The target is a carbohydrate esterase family 16 protein from the Polyporaceae, a family of fungi. Its binding site is built mostly from loops, with contributions from neighbouring helices, and mixes hydrophobic side chains with acidic and basic ones. All structures here are computed, and each effect comes from comparing predicted interfaces rather than from measurement.

Target sequence: MSVVVSIGKCWPGLGAVKRLVIFGASYCDVGYDSQSPHPTPENPLGVEFPGITYCEPGKPNFVGHLVRQVNVHRDNTSSVLAYDYAIGGERVDGVRRQVRQQFLPSLAPQPDWAPWTSDHTLFLTWVGINDCAVNTRTPDPASVTQQSIDELFGAQEEAYQAGARNFCFVDVPPTYKFPNRPKSQKAEFTVLTWNAKLGEAARAFAAAHPDATVLIWSSWHLFSRMFNDPESFDFREEDPAKDEGGIFVDGLHPTSAVHAIIAAQILDFLSEVSVAPQAVG

Starting binder, a 93-residue minibinder: DRHEERLKLLREARKELKGEERKEFIRIYRKMEVKILWLILSDDDEETYKEKEKEVKEKFEEKLEEFREEIKNESIWKLLKLLFEYMLKDITR

The predicted pose of the binder on its target:
């Protein structure tokens, strides 16, 4: 379930978010990196919209949908810009590299081309699908998953030390239910363990950092609802079982239509996060 | 390790490829990633795993040969070939 773990003084409300910094893997990947052209109101992804994604050719993933949807009612001076360092195939060690080798040397110093501030910037991390795949094959998935989560939050600590104050974590969807997947109790255990330990670590991170906002948006819950009742999302009853159909491009990567739903659900969730009471006046 | 080196090569390939070549490379890479993930996550017995491993390797080699004809730059081709070799090592038992 999606949860507001804590709300810190730097959460500006969704309407005042101006920058989105993204770490993760293929669901987030638009082909941007720190050497790409800088995001602008005319090109909020930096790379030519919709970027190079794992969706259908020429279609945006949830990052492209998100910036397009949120910017519909904004002028150029308030447009949300996305700095999306995600790379397909990455695990938590890749997220740490994205922080250390991309974000910290480029955006984190608040350069003239992006003078970001903590109270206008949301950091979103979506990783773990690839980690769960690897961890499932080990003798002790719970222990290895704890190590993965520890490394993930080590990377988040580095972002915090660089000024990040608004964090949204996305959990791992129920990949053990994806189409044409051999049934595996061990894979299910690993995903559920990842999501539980993510929640525990997010709570600990929030407790250690009272000035931070810490949010969890549950892809696990969205995909579970979609698989249970695909017609309520305007998909066909058979779509959850198809490698290529309304829901999936290839049995692992969702269609742009699913990514549009993800973006809308994330925006709805963020819109309900209240600004913390003013401490200074 | 081999995963870290593979992803470093992937990042290099994404930067070296342009336009339609980059788009097609990513589509091929994505399809291969899915096949690798499903194979690694399977609880198949050893015989079934070997059969599926053989099918995956054959499809990789087929796609690699098709892609070879589209890539004229020899140094880019060597980079892509090495990337695919690392991907195949992830599934070998």
């Amino acid at each position: 379930m999606s949860v507001v773990v804590s709300i810190g003084k730097c959460w500006p409300g969704l309407g005042a978010v101006k920058r989105l910094v993204i770490f993760g893997a293929s669901y987030c990947d638009v082909g941007y990196d720190s050497q790409s052209p800088h995001p602008t109101p005319e090109n909020p992804l930096g790379v030519e919209f919709p970027g190079i994604t794992y969706c259908e050719p020429g279609k945006p993933n949830f990052v492209g949908h998100l910036v397009r949807q949120v910017n519909v009612h904004r002028d150029n001076t308030s447009s949300v810009l996305a700095y999306d360092y995600a790379i397909g195939g990455e695990r938590v060690d890749g997220v740490r590299r994205q922080v250390r080798q991309q974000f910290l040397p480029s955006l984190a110093p608040q350069p003239d081309w992006a003078p970001w501030t903590s109270d206008h910037t949301l950091f979103l991390t979506w990783v773990g699908i690839n980690d769960c795949a690897v961890n499932t094959r080990t003798p002790d998935p719970a222990s290895v998953t704890q190590q993965s989560i520890d490394e993930l939050f080590g990377a988040q600590e580095e972002a915090y030390q660089a000024g990040a104050r608004n964090f949204c974590f996305v959990d791992v969807p129920p990949t053990y239910k994806f189409p044409n997947r051999p049934k595996s109790q061990k894979a299910e255990f690993t995903v559920l363990t990842w999501n539980a330990k993510l929640g525990e670590a997010a709570r600990a991170f929030a407790a250690a950092h009272p000035d931070a906002t810490v949010l969890i948006w549950s892809s696990w819950h969205l995909f579970s609802r979609m698989f249970n009742d695909p017609e309520s999302f305007d998909f066909r009853e058979e779509d959850p079982a198809k490698d290529e159909g309304g829901i999936f491009v290839d049995g692992l990567h969702p269609t742009s239509a699913v990514h549009a739903i993800i973006a809308a659900q994330i925006l709805d969730f963020l819109s309900e996060v209240s600004v913390a009471p003013q401490a200074v006046g | 390790d081999r995963h870290e080196e593979r992803l470093k090569l992937l990042r290099e390939a994404r930067k070296e490829l342009k336009g339609e070549e980059r788009k097609e490379f990513i589509r091929i890479y994505r399809k291969m990633e899915v096949k690798i993930l499903w194979l690694i996550l399977s609880d198949d017995d050893e015989e079934t795993y070997k059969e599926k491993e053989k099918e995956v390797k054959e499809k990789f080699e087929e796609k690699l040969e098709e892609f070879r004809e589209e890539i004229k730059n020899e140094s880019i081709w060597k980079l892509l070939k090495l990337l695919f070799e690392y991907m195949l090592k992830d599934i070998t038992r």

The starting design lays two helices across the site. On helix 1, binder His3 hydrogen-bonds to target Arg91, while binder Glu4, Arg14 and Lys15 form salt bridges with target Arg97, Asp29 and Asp33, respectively. On helix 2, binder Arg30 reaches the target backbone at Tyr54 and Cys55, and binder Val34, Leu37, Trp38, Ile40 and Leu41 present a hydrophobic face. This design is the current lead as we begin.

## Candidate 1: Asp43Tyr

With Asp43Tyr, predicted affinity is lower than for the current lead. Binder Asp43 sits in the loop after helix 2 and only grazes target Ser184. Tyrosine removes a charge and adds a bulky ring, which this loop may accommodate poorly. The variant cannot be placed reliably on the target, however, and so slight an original contact does not explain the loss.

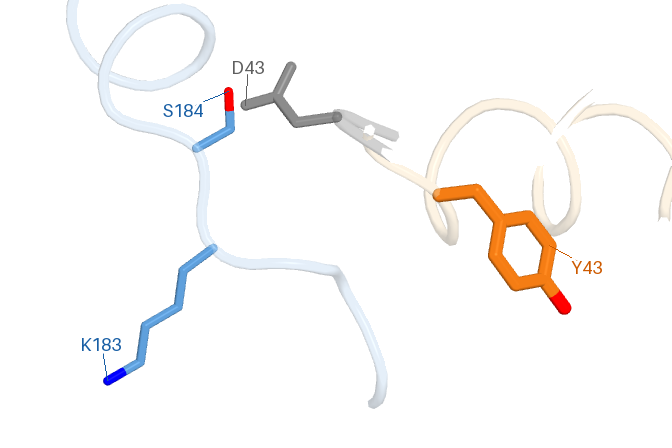
Asp43Tyr laid onto the earlier pose near target Lys183 and Ser184, with the old side chain gray, the new one orange and target residues blue. In every panel, a dashed line is a polar contact in that particular model; some don't hold up in repeat predictions, and the text doesn't count them.

## Candidate 2: Arg30Lys

Arg30Lys is expected to reduce affinity. In the lead, this helix 2 arginine hydrogen-bonds to the backbone of target Tyr54 and Cys55 and rests against Tyr54 and His253. The lysine variant has no dependable binding mode. Since lysine keeps the positive charge, I infer that the flat guanidinium group, with its spread of hydrogen-bond donors, supplies something that charge alone cannot.

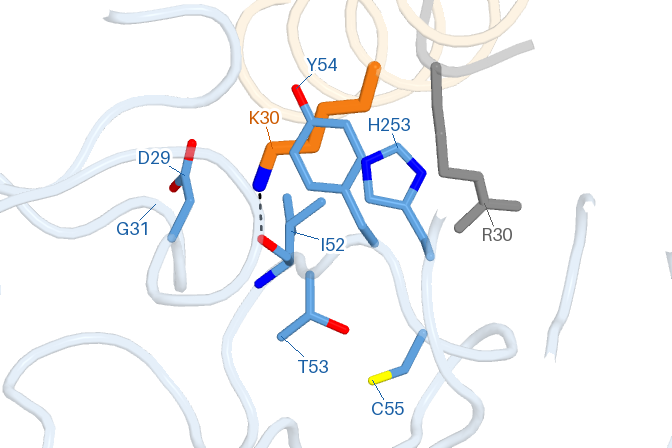
Arg30Lys with target Tyr54, Cys55, His253 and their neighbours.

## Candidate 3: Leu41Arg

Predicted binding is weaker with Leu41Arg. Binder Leu41, at the end of helix 2, nestles against target Ala133, Thr136 and Arg181. Where the variant sits is uncertain, but it plausibly gives up a compact nonpolar contact and brings a positive charge close to a target arginine.

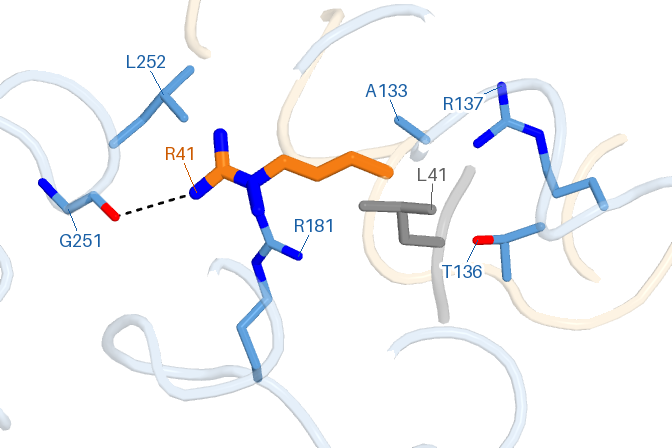
Leu41Arg with target Ala133, Thr136, Arg137 and Arg181.

## Candidate 4: Leu10Gln/Trp38Ala/Arg93Thr

The combination Leu10Gln/Trp38Ala/Arg93Thr lowers predicted affinity. In the lead, binder Leu10 on helix 1 brushes target Ile87 and Gly88, binder Trp38 lies against target Phe178 and Arg181, and the binder's terminal Arg93 sits near the like charge of target Arg137. No convincing complex emerges for the variant. Losing the large indole surface could outweigh any relief of repulsion, although the three effects cannot be separated.

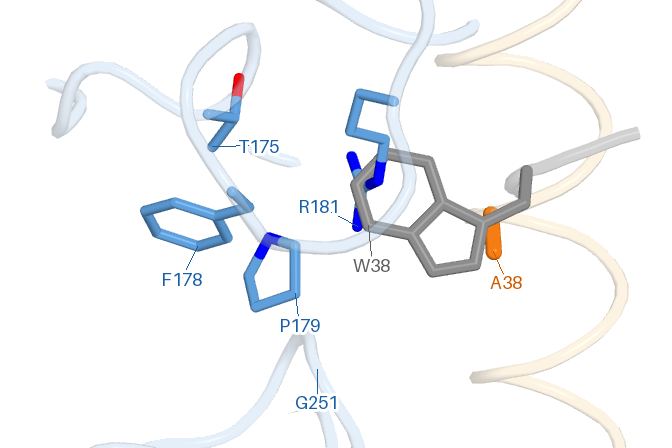
Trp38Ala with target Phe178, Pro179 and Arg181.

## Candidate 5: Arg30Met/Ile40Val/Asp43Lys

For Arg30Met/Ile40Val/Asp43Lys, predicted binding is weaker than the lead's. Methionine cannot donate the hydrogen bonds that binder Arg30 makes to the target backbone, valine shortens a side chain that leans on target Arg137, and lysine reverses the charge beside target Ser184. The variant's placement is unresolved. The earlier Arg30Lys result makes position 30 a suspect, but any of these substitutions could contribute.

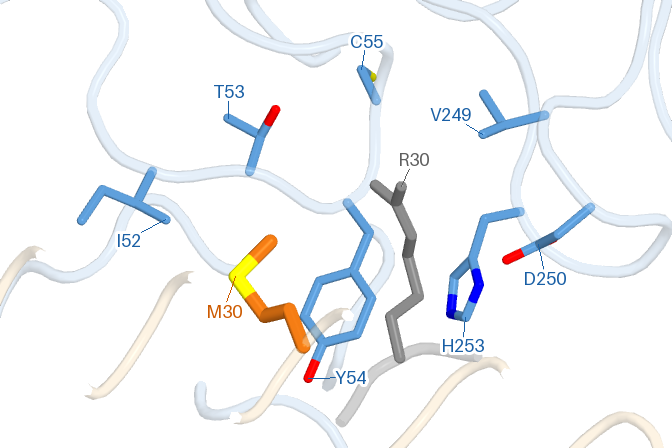
Arg30Met with target Tyr54, Cys55, Asp250 and His253.

## Candidate 6: Arg30Leu

Arg30Leu, made alone, gives lower predicted affinity. Leucine could in principle offer nonpolar surface to target Tyr54 and His253, but it has neither arginine's reach nor its side-chain donors. The prediction settles on no trustworthy pose, which suggests that hydrophobic contact is not enough here.

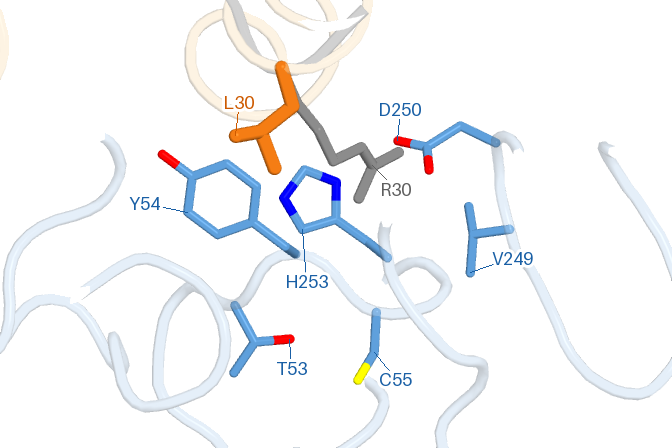
Arg30Leu laid onto the earlier pose, beside target Tyr54, Cys55, Asp250 and His253.

## Candidate 7: Arg30Trp

The substitution Arg30Trp is expected to reduce affinity. Tryptophan is flat and has a ring NH, yet it is neutral, bulky and far less flexible than arginine, and the variant finds no well-defined position. Taken together, the substitutions at binder position 30 suggest that the region around target Tyr54 favors arginine's combination of length, charge and donor geometry.

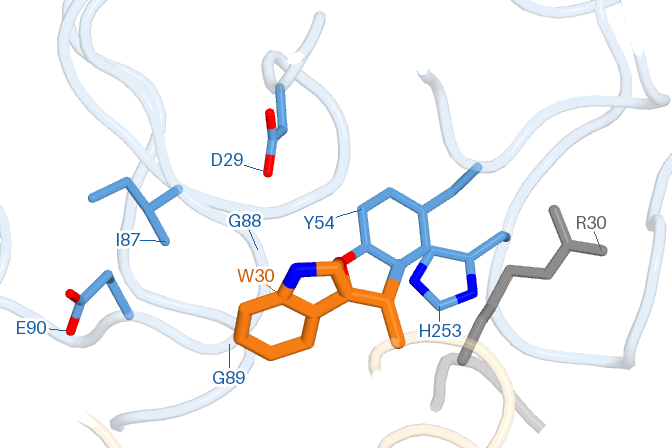
Arg30Trp with target Asp29, Tyr54, Ile87 and His253.

## Candidate 8: Arg11Glu/Val34Ile/Leu41Met

Predicted affinity falls with Arg11Glu/Val34Ile/Leu41Met. In the lead, binder Arg11 on helix 1 just reaches target Ile87, binder Val34 meets target Asp250 and Leu252, and binder Leu41 covers the patch around target Ala133. The new contacts cannot be read with confidence. The charge reversal or either reshaped hydrophobic side chain might be responsible.

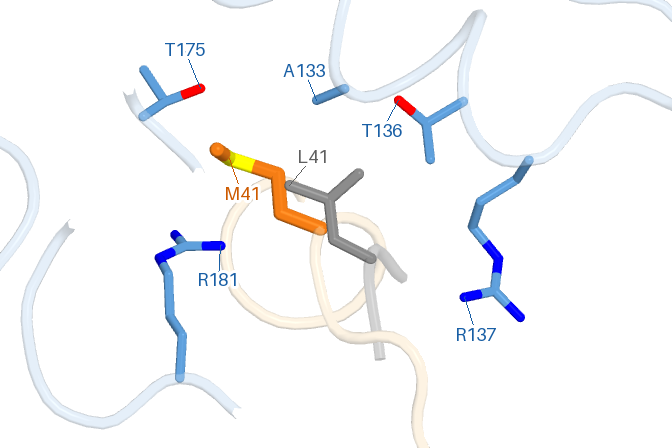
Leu41Met with target Ala133, Thr136, Arg137 and Arg181.

## Candidate 9: Arg11Pro

Arg11Pro weakens predicted binding. The arginine makes only a glancing contact with target Ile87, and the variant is not reliably docked. Proline lacks the backbone NH needed within a helix, so it may distort helix 1. Both candidates that replace Arg11 also remove its positive charge, which may matter as well.

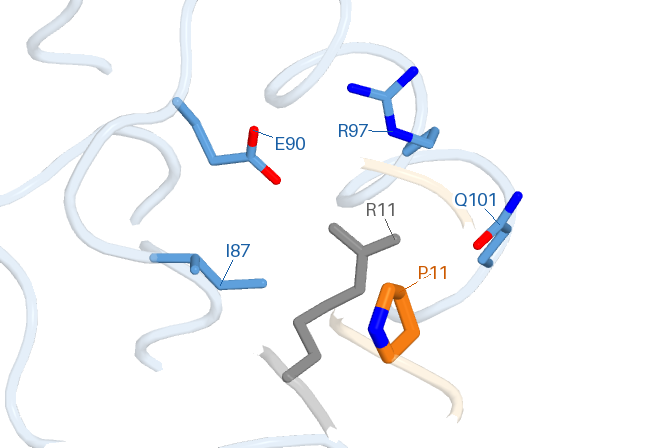
Arg11Pro with target Ile87, Glu90, Arg97 and Gln101.

## Candidate 10: Arg14Tyr

Arg14Tyr leaves predicted affinity essentially unchanged. This helix 1 position trades its salt bridge with target Asp29 for contact between the tyrosine and target Ile52. Elsewhere, binder Arg30 gains a hydrogen bond to the backbone of target Thr53 and loses contact with His253, while binder His3 and Lys15 lose their polar links to target Arg91 and Asp33. Gains and losses apparently cancel, and the starting design remains the current lead.

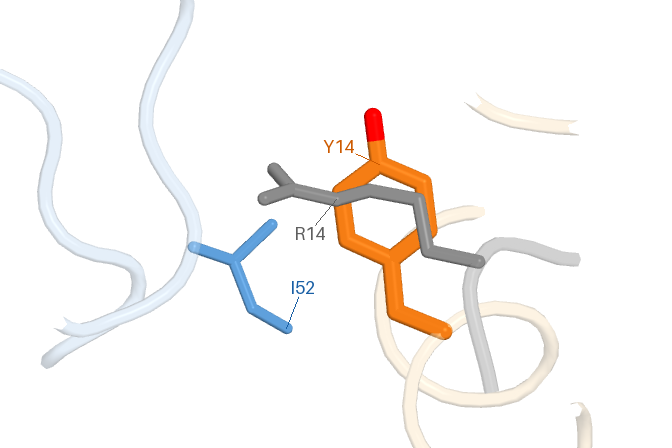
Arg14Tyr beside target Ile52, with the old binder laid onto the new pose.

## Candidate 11: Glu4Asp/Arg14His/Lys15Thr

Together, Glu4Asp/Arg14His/Lys15Thr are expected to reduce affinity. The original residues tie helix 1 to target Arg97, Asp29 and Asp33 through salt bridges. Aspartate has less reach than glutamate, histidine is mostly neutral and threonine is uncharged. Disturbing these pairings at once is a reasonable explanation, though there is no credible pose to check it against.

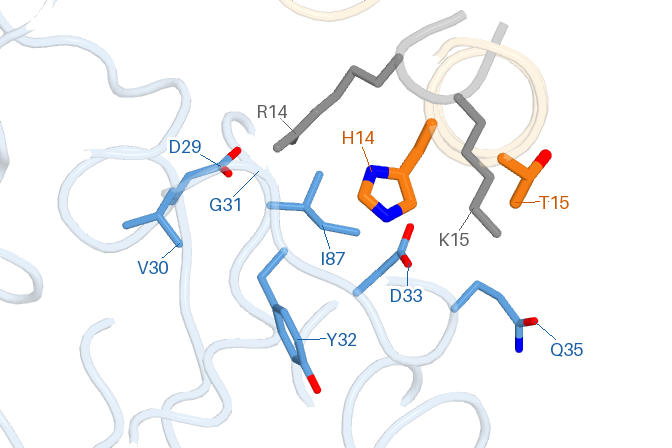
Arg14His and Lys15Thr laid onto the earlier pose, near target Asp29, Asp33 and Ile87.

## Candidate 12: His3Arg/Ile26His/Asp44Glu

With His3Arg/Ile26His/Asp44Glu, predicted binding is much stronger, and this candidate becomes the current lead. Binder Arg3 gives up histidine's hydrogen bond to target Arg91 but still lies against that residue, and it forms salt bridges with target Glu90 and Asp93. These may more than offset the nearby positive charges of target Arg91 and Arg97. On helix 2, binder His26 keeps the contact with target Ile52, while loop residue 44 has no consistent target contact before or after.

The wider interface adjusts too. Binder Leu10 and Ile40 gain contacts with target Ile87 and Ala133, respectively, and binder Glu33 hydrogen-bonds to target Tyr54. Binder Glu4 loses its salt bridge to target Arg97, and binder Leu41 its contact with target Thr136. The new charge pairs are an attractive explanation, but no candidate isolates them, and all three substitutions go forward.

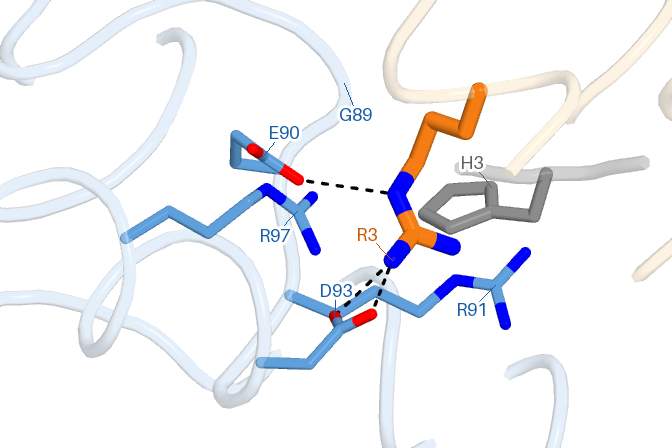
His3Arg with target Glu90, Arg91, Asp93 and Arg97.

## Candidate 13: Tyr49Phe

Tyr49Phe is expected to enhance affinity over the new lead, and it is kept. Binder Tyr49, on helix 3, hydrogen-bonds to target Arg137, whereas phenylalanine simply rests against that residue. An exposed hydrogen bond often earns little because water competes for both partners, so the plain ring may suit this arginine better.

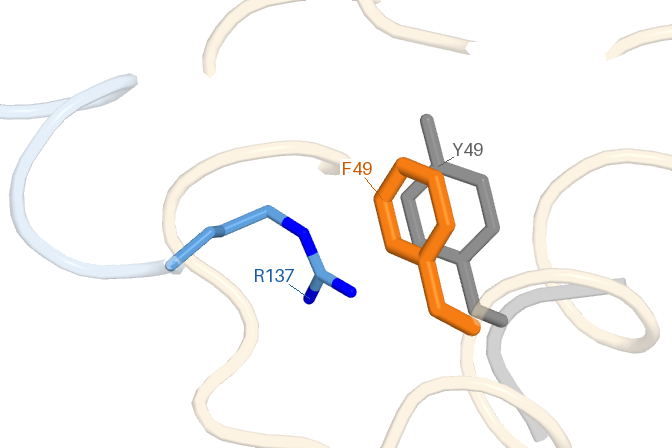
Tyr49Phe beside target Arg137.

## Candidate 14: Arg14Tyr

Made on the current lead, Arg14Tyr gives far lower predicted affinity and is dropped. Here binder Arg14 both pairs with target Asp29 and touches target Ile52, and the tyrosine variant cannot be positioned with any certainty. The same substitution is neutral in the starting design, where contact with Ile52 is a gain. Now that arginine already supplies it, tyrosine may offer nothing in return for the salt bridge. Tolerance in one background need not transfer to another.

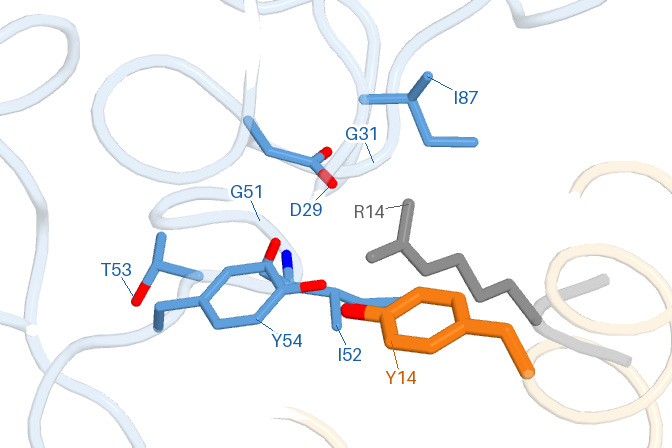
Arg14Tyr laid onto the earlier pose, near target Asp29, Ile52 and Tyr54.

## Candidate 15: Leu7Ala

Predicted affinity is higher with Leu7Ala, which joins the current lead. Binder Leu7 on helix 1 contacts target Ile87 and Glu90, and alanine retains only Ile87. Meanwhile, binder Arg6 gains a salt bridge with target Glu90 and a hydrogen bond to the backbone of target Gly88. Binder Glu4 also hydrogen-bonds to target Gln101, although binder Leu41 loses touch with target Arg181. The smaller side chain probably makes room for its polar neighbours to reach their partners.

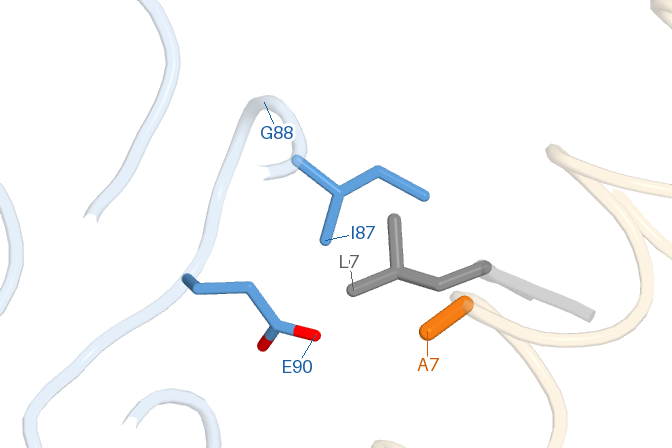
Leu7Ala with target Ile87, Gly88 and Glu90.

## Candidate 16: Asp1Asn/Tyr29Phe/Trp38Lys

Asp1Asn/Tyr29Phe/Trp38Lys makes predicted binding much weaker, so the lead stands. At the binder's N terminus, asparagine removes a like-charge approach to target Asp93 but also the salt bridge with target Arg97. Position 29 on helix 2 makes only marginal contact with either ring. Binder Trp38 lies among target Phe178, Arg181, Pro182 and Leu252, whereas lysine hydrogen-bonds to target Asn180 and pairs with Asp243.

Elsewhere, binder Arg14 and Asp43 gain contacts, but binder Arg6 loses its salt bridge to target Glu90, and binder Glu33 and Val34 lose their packing against target Tyr54 and Leu252. I suspect that the new polar contacts cannot replace the broad indole surface, though Trp38 is never changed alone.

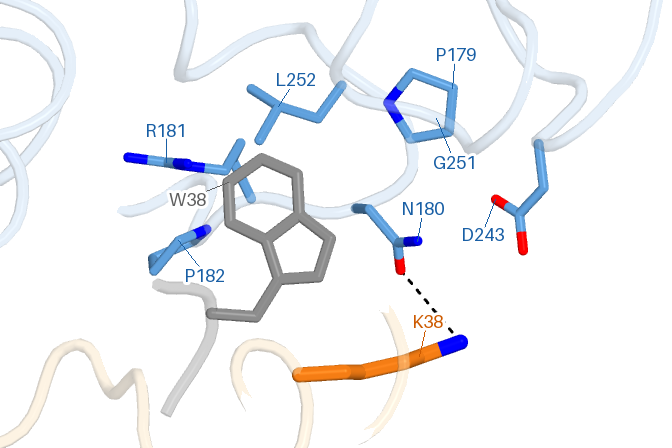
Trp38Lys with target Asn180, Arg181, Pro182, Asp243 and Leu252.

## The resulting design and the target's preferences

The best design is candidate 15, which carries His3Arg/Leu7Ala/Ile26His/Asp44Glu/Tyr49Phe. Its interface is modelled with confidence, and its predicted affinity is far higher than that of the starting design.

Final binder sequence: DRREERAKLLREARKELKGEERKEFHRIYRKMEVKILWLILSDEDEETFKEKEKEVKEKFEEKLEEFREEIKNESIWKLLKLLFEYMLKDITR

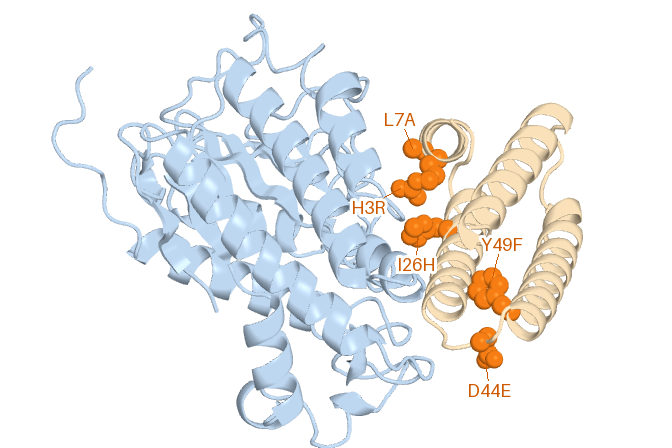
The final complex, with the target pale blue, the binder pale orange and the side chains that differ from the start as orange spheres.

Along helix 1, the predictions favor long basic side chains facing the target's acids: binder Arg3, Arg6 and Arg14 pair with target Asp93, Glu90 and Asp29, respectively. A small residue at binder position 7 appears to help, joining Leu10 and Arg11 against target Ile87.

In the middle of helix 2, they favor arginine at position 30, which in the final model lies against target Tyr54 and forms a salt bridge with target Asp250. Binder His26 and Glu33 add hydrogen bonds to the target's Thr53 backbone and Tyr54. Farther along, the preference turns hydrophobic, with binder Val34, Leu37, Trp38, Ile40 and Leu41 covering the surface around target Ala133, Phe178, Pro182 and Leu252. On helix 3, phenylalanine is preferred to tyrosine at position 49, against target Arg137.

The predictions argue against replacing binder Arg30, even with lysine, and against arginine at 41, tyrosine at 43, proline at 11 or, in the improved interface, tyrosine at 14. Less directly, they also favor keeping the large aromatic side chain of Trp38 over exchanging it for a small or charged one.